# Tuning a nanobody against a bacterial YlxR family protein

The target, a bacterial YlxR family protein: MAKARRTPVRTCVACRQEAGKGELIRLVRTRDGAVTLDRTGRASGRGAYVHADGACLEVARKKRSIERALRAGMPPELWSEIGA

The starting nanobody: QVQLVESGGGLVQAGGSLRLSCAASGSVSSINFTGWYRQAPGKERELVAAISSRRGAIYYADSVKGRFTISRDNAKNTVYLQMNSLKPEDTAVYYCAAFVLAEYKTYWGQGTQVTVSS

Modelled complex:
């Protein structure tokens, strides 16, 4: 089924290119300051987006792109969950 | 659901070549990227190379750049790792893994041993 209207786009923190939100992993900083995966896309708070591909994930890991965008540490187990 | 089967490992002398294959079955159109990882005894698993399904983005670890080539045959749903100029340091169990964003899940193969003798 095609999407009903324009798909929202976001910028990947690793490659700095726009993509539809359905192509991006979203991480959010919770009120407690923890970083979590936003599996539904509906979690409250500022998000950081990264392509679901090995190149962008490794750039984000090496450059700490998610940590800078969210001003919070990335739990090591989250990297394992997304294949990095 | 995705199933991955690796093949192509073995024993080879330093300077030799091997080609690993990772055949995917099941919901293969859902895969966002496929990666080759390796783990030597007593070491952490490391990502060696990865290829994305849509963007064609390719990643190589610095330790293998210029020697390894990752590629994909869409008709066979198979991802290959061509390993040239092998070194004893490349000795490890090599794992194929595929990430499915819609599930936020990585599927793993069972691994194939690569042993490079001097």
């Amino acid at each position: 089924m095609a999407k009903a209207r324009r798909t929202p786009v976001r910028t990947c923190v690793a490659c700095r290119q726009e993509a539809g939100k359905g192509e991006l992993i979203r991480l959010v900083r919770t009120r407690d300051g923890a970083v979590t995966l936003d599996r539904t896309g509906r979690a409250s708070g500022r998000g950081a987006y990264v392509h679901a591909d090995g190149a962008c994930l490794e750039v984000a890991r090496k450059k700490r792109s998610i940590e800078r965008a969210l001003r919070a540490g990335m739990p090591p187990e989250l990297w394992s969950e997304i294949g990095a | 659901q995705v199933q991955l089967v690796e093949s192509g490992g073995g024993l080879v002398q330093a300077g030799g070549s091997l080609r690993l294959s990772c055949a995917a079955s099941g919901s293969v159109s859902s895969i966002n990227f496929t990666g080759w990882y390796r783990q030597a005894p007593g070491k952490e698993r490391e990502l060696v190379a990865a290829i994305s399904s849509r963007r064609g983005a390719i990643y190589y670890a610095d330790s293998v750049k210029g020697r390894f080539t990752i590629s994909r045959d869409n008709a066979k749903n198979t991802v290959y790792l061509q390993m040239n100029s092998l070194k004893p340091e490349d000795t490890a169990v090599y794992y194929c893994a595929a990430f499915v964003l819609a599930e936020y899940k990585t599927y793993w193969g069972q691994g194939t041993q690569v042993t490079v003798s001097s």

The site centers on the target's Ala52–Asp53 loop and the helix that follows it. Around these lie Glu23, the Leu24–Arg26 strand, Leu37, Arg39 and the C-terminal stretch around Ile82 and Gly83. The nanobody meets this surface with all three CDRs and the framework residues Tyr37 and Leu47. Numbering runs sequentially along each chain and follows no antibody scheme.

All structures and binding effects described here are computed predictions, not experimental measurements. Each trial makes one mutation in the best design so far and is compared with that design.

## Trial 1: S52R

Ser52, in the nanobody's CDR2, sits against the target's Asp53. With arginine in its place, predicted binding is much weaker, and the complex cannot be modelled reliably. A positive charge beside an aspartate looks attractive, but there is probably too little room here for so long a side chain.

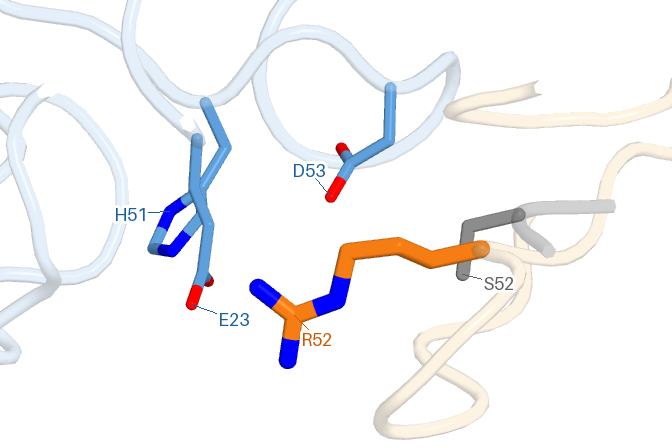
S52R near target Glu23, His51 and Asp53, with the old side chain gray, the new one orange and target residues blue. Throughout, dashed lines are the polar contacts of just the one model drawn; the text follows the consensus of the predictions, so the two can differ.

## Trial 2: I58L

Ile58 of CDR2 only grazes the target's Ala55. The switch to leucine is predicted to be tolerated, with no real change. Leucine makes the same marginal contact, so the branching of this side chain seems to matter little. Ile58 stays.

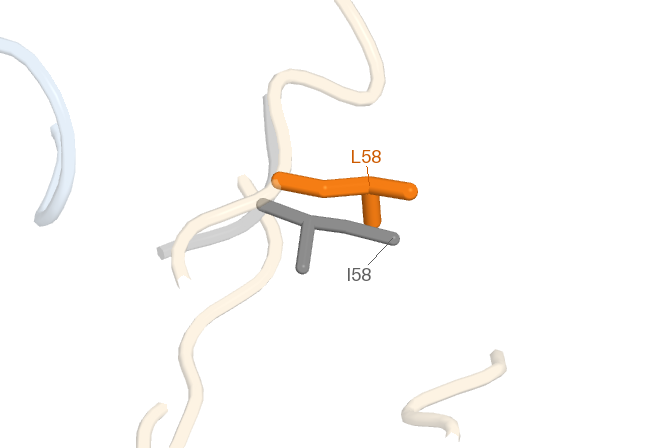
I58L, with no target residue near enough to be drawn.

## Trial 3: R55W

Arg55 of CDR2 lies against the target's His51, hydrogen-bonds to it and forms a salt bridge with Asp53. The tryptophan variant comes out behind in the prediction. Its ring finds no lasting contact with the target. Tryptophan offers more surface but no charge, and this polar patch appears to suit arginine's flexible reach and guanidinium group.

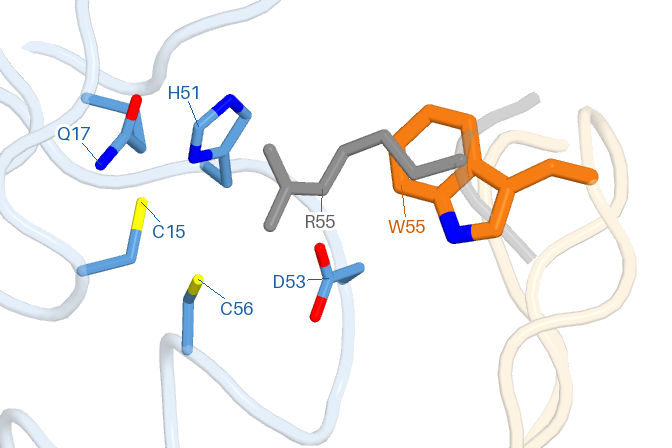
R55W alongside target Cys15, Gln17, His51, Asp53 and Cys56.

## Trial 4: A57T

Ala57, also in CDR2, makes only glancing contact with the target's Asp53. Threonine here is predicted to be advantageous, and A57T is carried forward.

Thr57 hydrogen-bonds to Asp53, and the nanobody's Tyr37 now also rests against the target's Gly83. The likely gain is a hydroxyl placed within reach of the aspartate, at little cost in bulk.

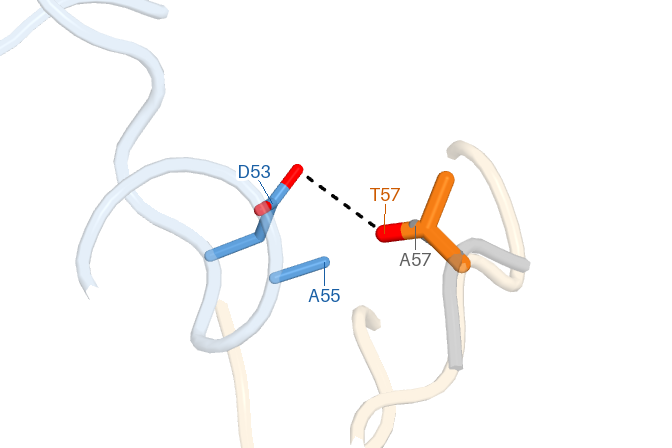
A57T next to target Asp53 and Ala55.

## Trial 5: F99G

Phe99 of CDR3 covers the target's Ile25, Ala52 and Ile82. The glycine variant comes out far behind in the prediction and has no dependable binding geometry. Removing the ring presumably leaves a cavity over this hydrophobic patch, and glycine may also loosen the base of the loop.

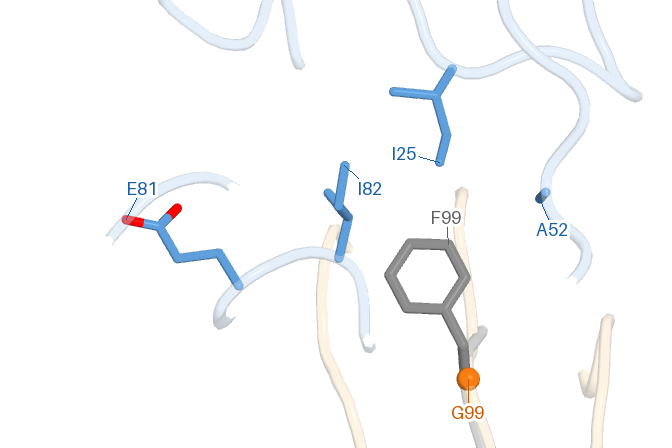
F99G laid onto the earlier design's pose, with target Ile25, Ala52, Glu81 and Ile82.

## Trial 6: T106N

Thr106 of CDR3 brushes the target's Glu81, Ile82 and Gly83. With asparagine, predicted binding is stronger, so T106N joins A57T in the best design so far.

Asn106 remains loosely engaged, now skimming Ser80 as well. Elsewhere, a salt bridge appears between the nanobody's Asp62 and the target's Lys62. That may contribute, but the local contacts do not clearly explain the gain.

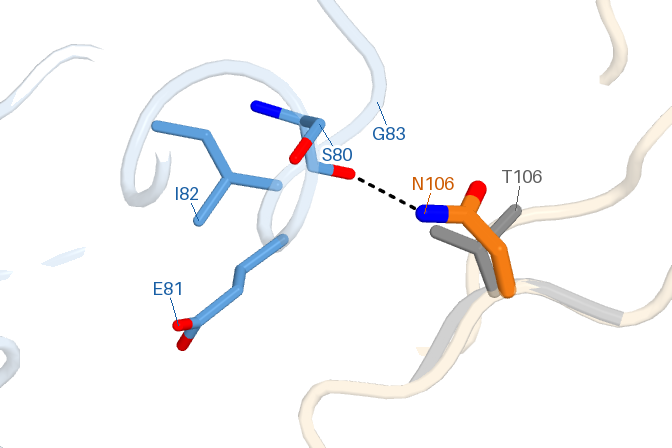
T106N beside target Ser80, Glu81, Ile82 and Gly83.

## Trial 7: F33V

Phe33 of CDR1 lies at the center of the site, touching the target's Ala52, Asp53, Gly54, Leu57 and Gly83. Valine is predicted to be severely damaging, and the position of the nanobody becomes uncertain. Although hydrophobic, valine is probably too short to span the gap between the target's central loop and its C-terminal stretch.

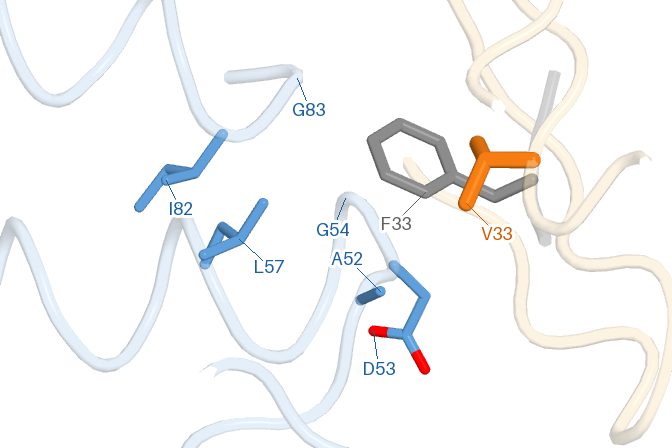
F33V among target Ala52, Asp53, Gly54, Leu57, Ile82 and Gly83.

## Trial 8: N106E

Asn106 of CDR3 sits lightly along the target's Ser80 to Gly83. Glutamate makes predicted binding much weaker.

Glu106 retains only a faint contact with Gly83. The nanobody's Phe33 also loses the target's Gly54, and its Leu101 loses Ile25. A negative charge near the target's Glu81 and backbone carbonyls may be repelled, shifting the interface enough to disturb the core.

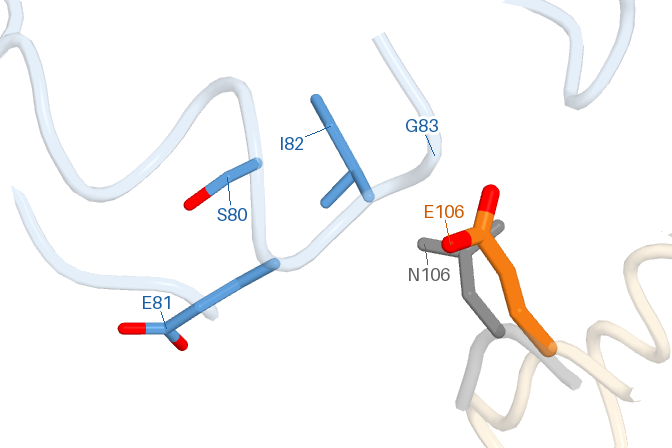
N106E beside target Ser80, Glu81, Ile82 and Gly83.

## Trial 9: F33Y

This mutation adds a hydroxyl to the nanobody's Phe33, whose ring contacts the target's Ala52 to Gly54, Leu57 and Gly83. In the prediction, the variant falls far behind.

Tyr33 keeps Ala52, Asp53 and Leu57 and hydrogen-bonds to the backbone of Ile82 and Gly83. However, the close fit against Gly54 and Gly83 is gone, as is the salt bridge from the nanobody's Asp62 to the target's Lys62. The hydroxyl probably displaces a snugly fitted ring, and the new hydrogen bonds do not make up for it.

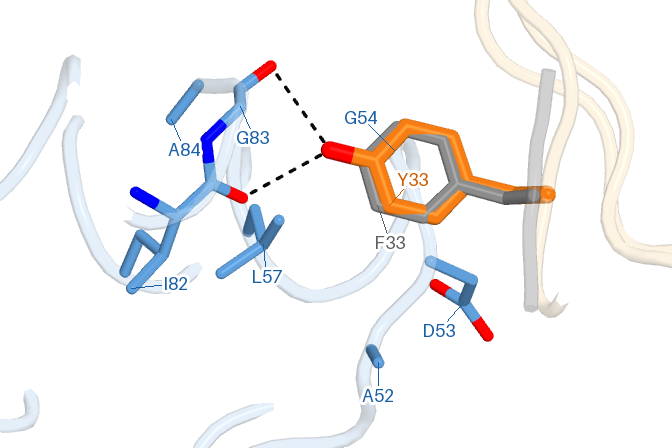
F33Y among target Ala52, Asp53, Gly54, Leu57 and Ile82 to Ala84.

## Trial 10: L101F

Leu101 of CDR3 nestles among the target's Glu23, Leu24, Ile25 and Ala52. Phenylalanine is predicted to be highly damaging, leaving no trustworthy model of the complex. Both residues are hydrophobic, so shape is the likely problem: a longer, rigid ring may not fit a hollow that suits leucine.

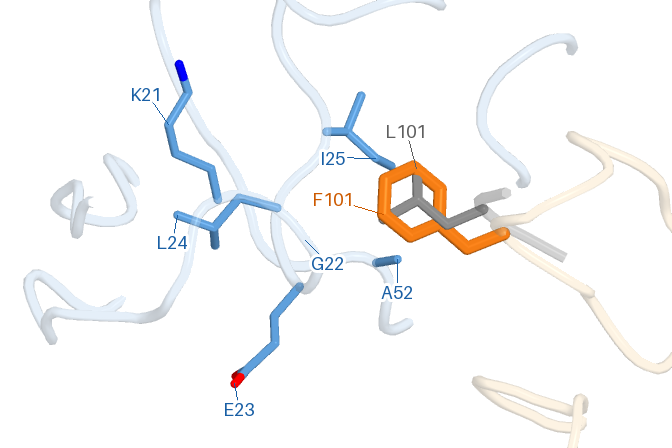
L101F with target Lys21 to Ile25 and Ala52.

## Trial 11: N32F

Asn32 of CDR1 rests against the target's Ala52. With phenylalanine there, the design comes out far behind in the prediction.

The ring keeps Ala52 and reaches Glu23. Meanwhile, the nanobody's Tyr59 loses the target's Gly54, Leu101 loses Leu24, and the Asp62 salt bridge to the target's Lys62 breaks. Such scattered losses suggest that the ring acts as a wedge, gaining a local contact while unseating the rest.

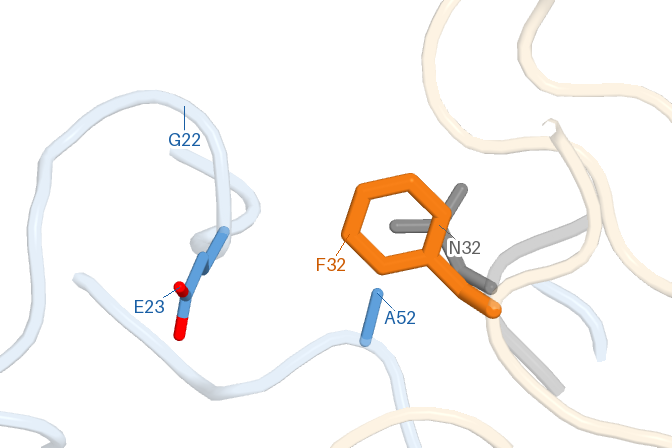
N32F near target Gly22, Glu23 and Ala52.

## Trial 12: L101Y

Tyrosine now replaces the nanobody's Leu101 in the hollow lined by the target's Glu23 to Ile25 and Ala52. Predicted binding is far weaker, and the bound arrangement is again uncertain. As phenylalanine fares similarly, the aromatic ring is a likelier cause than the hydroxyl.

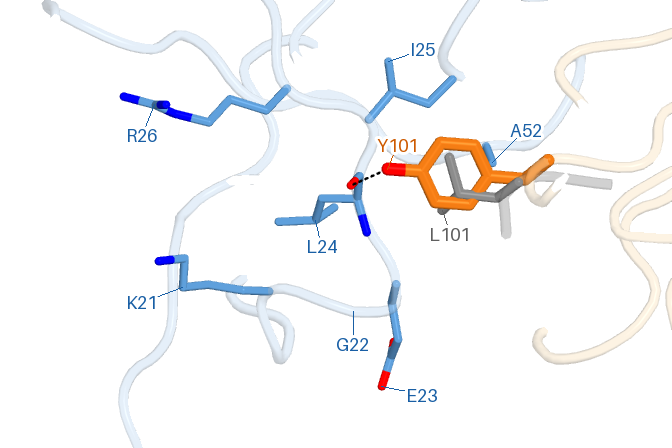
L101Y with target Lys21 to Arg26 and Ala52.

## Trial 13: N32Y

The nanobody's Asn32, which contacts the target's Ala52, becomes tyrosine. This is predicted to be very damaging, and no convincing bound structure emerges. Together with N32F, it suggests that the space beside Ala52 is too tight for an aromatic ring.

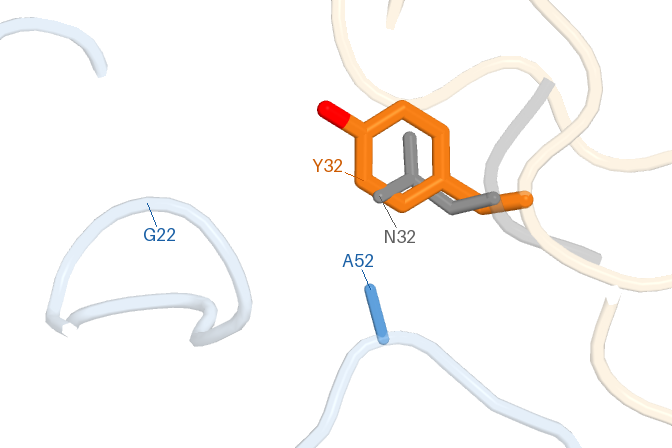
N32Y near target Gly22 and Ala52.

## Trial 14: N32D

Here the nanobody's Asn32, against the target's Ala52, becomes aspartate. The variant comes out about level in the prediction, and Asn32 is retained. Asp32 touches Ala52 more lightly, at no evident cost. Since aspartate is nearly the same shape as asparagine, size appears to matter more than charge at this position.

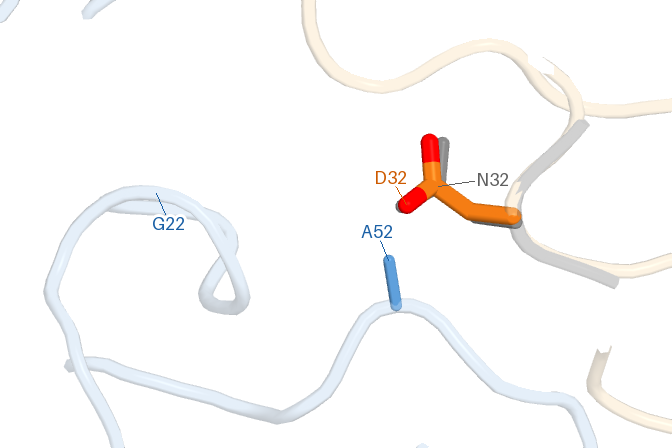
N32D near target Gly22 and Ala52.

## Trial 15: N106L

Asn106 of CDR3, with its loose contacts along the target's Ser80 to Gly83, is changed to leucine. The variant comes out ahead in the prediction, and Leu106 is carried forward with Thr57.

Leucine settles firmly against Gly83, where the lack of a side chain leaves the backbone open to close nonpolar contact. That probably serves better than the glancing contacts of threonine, asparagine or glutamate. The salt bridge between the nanobody's Asp62 and the target's Lys62 disappears, so it seems dispensable.

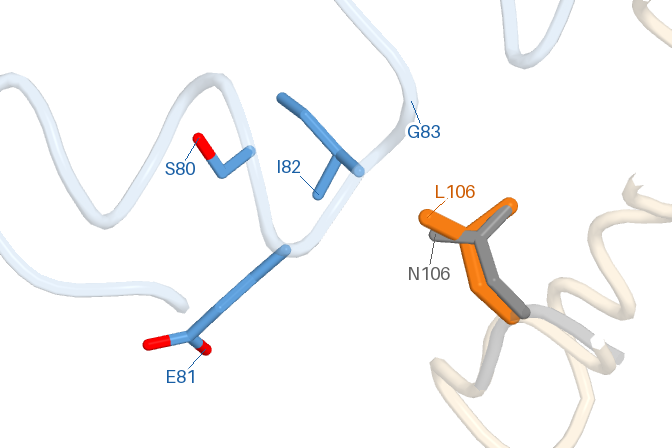
N106L beside target Ser80, Glu81, Ile82 and Gly83.

## Trial 16: I58M

Ile58 of CDR2, at the fringe of the target's Ala55, becomes methionine. Predicted binding is essentially unchanged, so isoleucine stays. Met58 also just skims Ala55, and the nanobody's Arg55 loses its hydrogen bond to the target's His51 without a clear penalty. Like I58L, this suggests that the side chain contributes little to the interface.

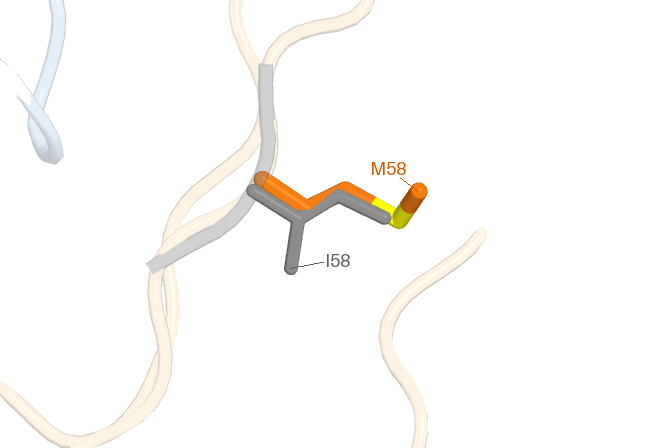
I58M, with no target residue near enough to be drawn.

## The resulting design

The best design overall is A57T/T106L, with position 106 reached by way of asparagine. It comes out far ahead of the starting nanobody in the prediction, and its interface is modelled with confidence.

Its sequence: QVQLVESGGGLVQAGGSLRLSCAASGSVSSINFTGWYRQAPGKERELVAAISSRRGTIYYADSVKGRFTISRDNAKNTVYLQMNSLKPEDTAVYYCAAFVLAEYKLYWGQGTQVTVSS

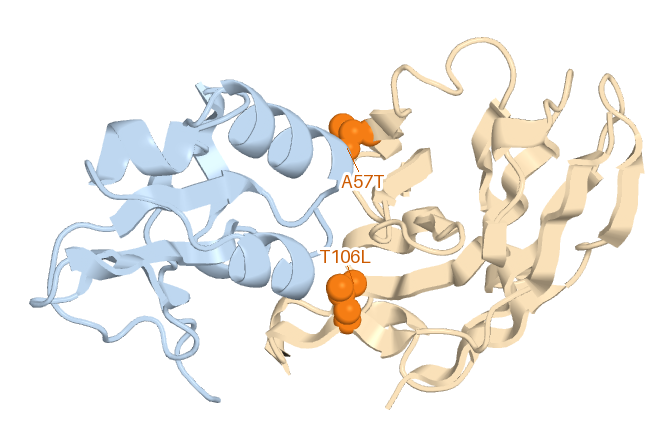
The whole final complex, with the target pale blue, the nanobody pale orange and the A57T/T106L side chains as orange spheres.

## What this target wants from a binder

The predictions favor a closely fitted hydrophobic core around the target's Ala52. The nanobody's Phe33 bridges to Leu57 and Gly83, Phe99 covers Ile25 and Ile82, and Leu101 fills the hollow by Leu24. Every substitution tried at these positions is predicted to be very damaging, whether smaller side chains at 33 and 99, an added hydroxyl at 33 or aromatic rings at 101.

Around the target's Asp53, the models favor polar side chains matched to the available space: serine at nanobody position 52, arginine at 55 and threonine at 57. Arginine at 52 and tryptophan at 55 are best avoided. Position 32 is predicted to accept compact asparagine or aspartate but neither aromatic tried, while 58 tolerates isoleucine, leucine or methionine.

The nanobody's Tyr37, Leu47, Tyr59 and Tyr104 also hold their contacts in the final model, with Tyr104 hydrogen-bonding to the target at Arg26 and Arg39, though no trial tests them.

The predicted gains come from positions that start out barely engaged: a hydroxyl at 57 that reaches the target's Asp53, and an uncharged side chain at 106, preferably leucine, against Gly83. A negative charge at 106, close to the target's Glu81, is strongly disfavored in the predictions.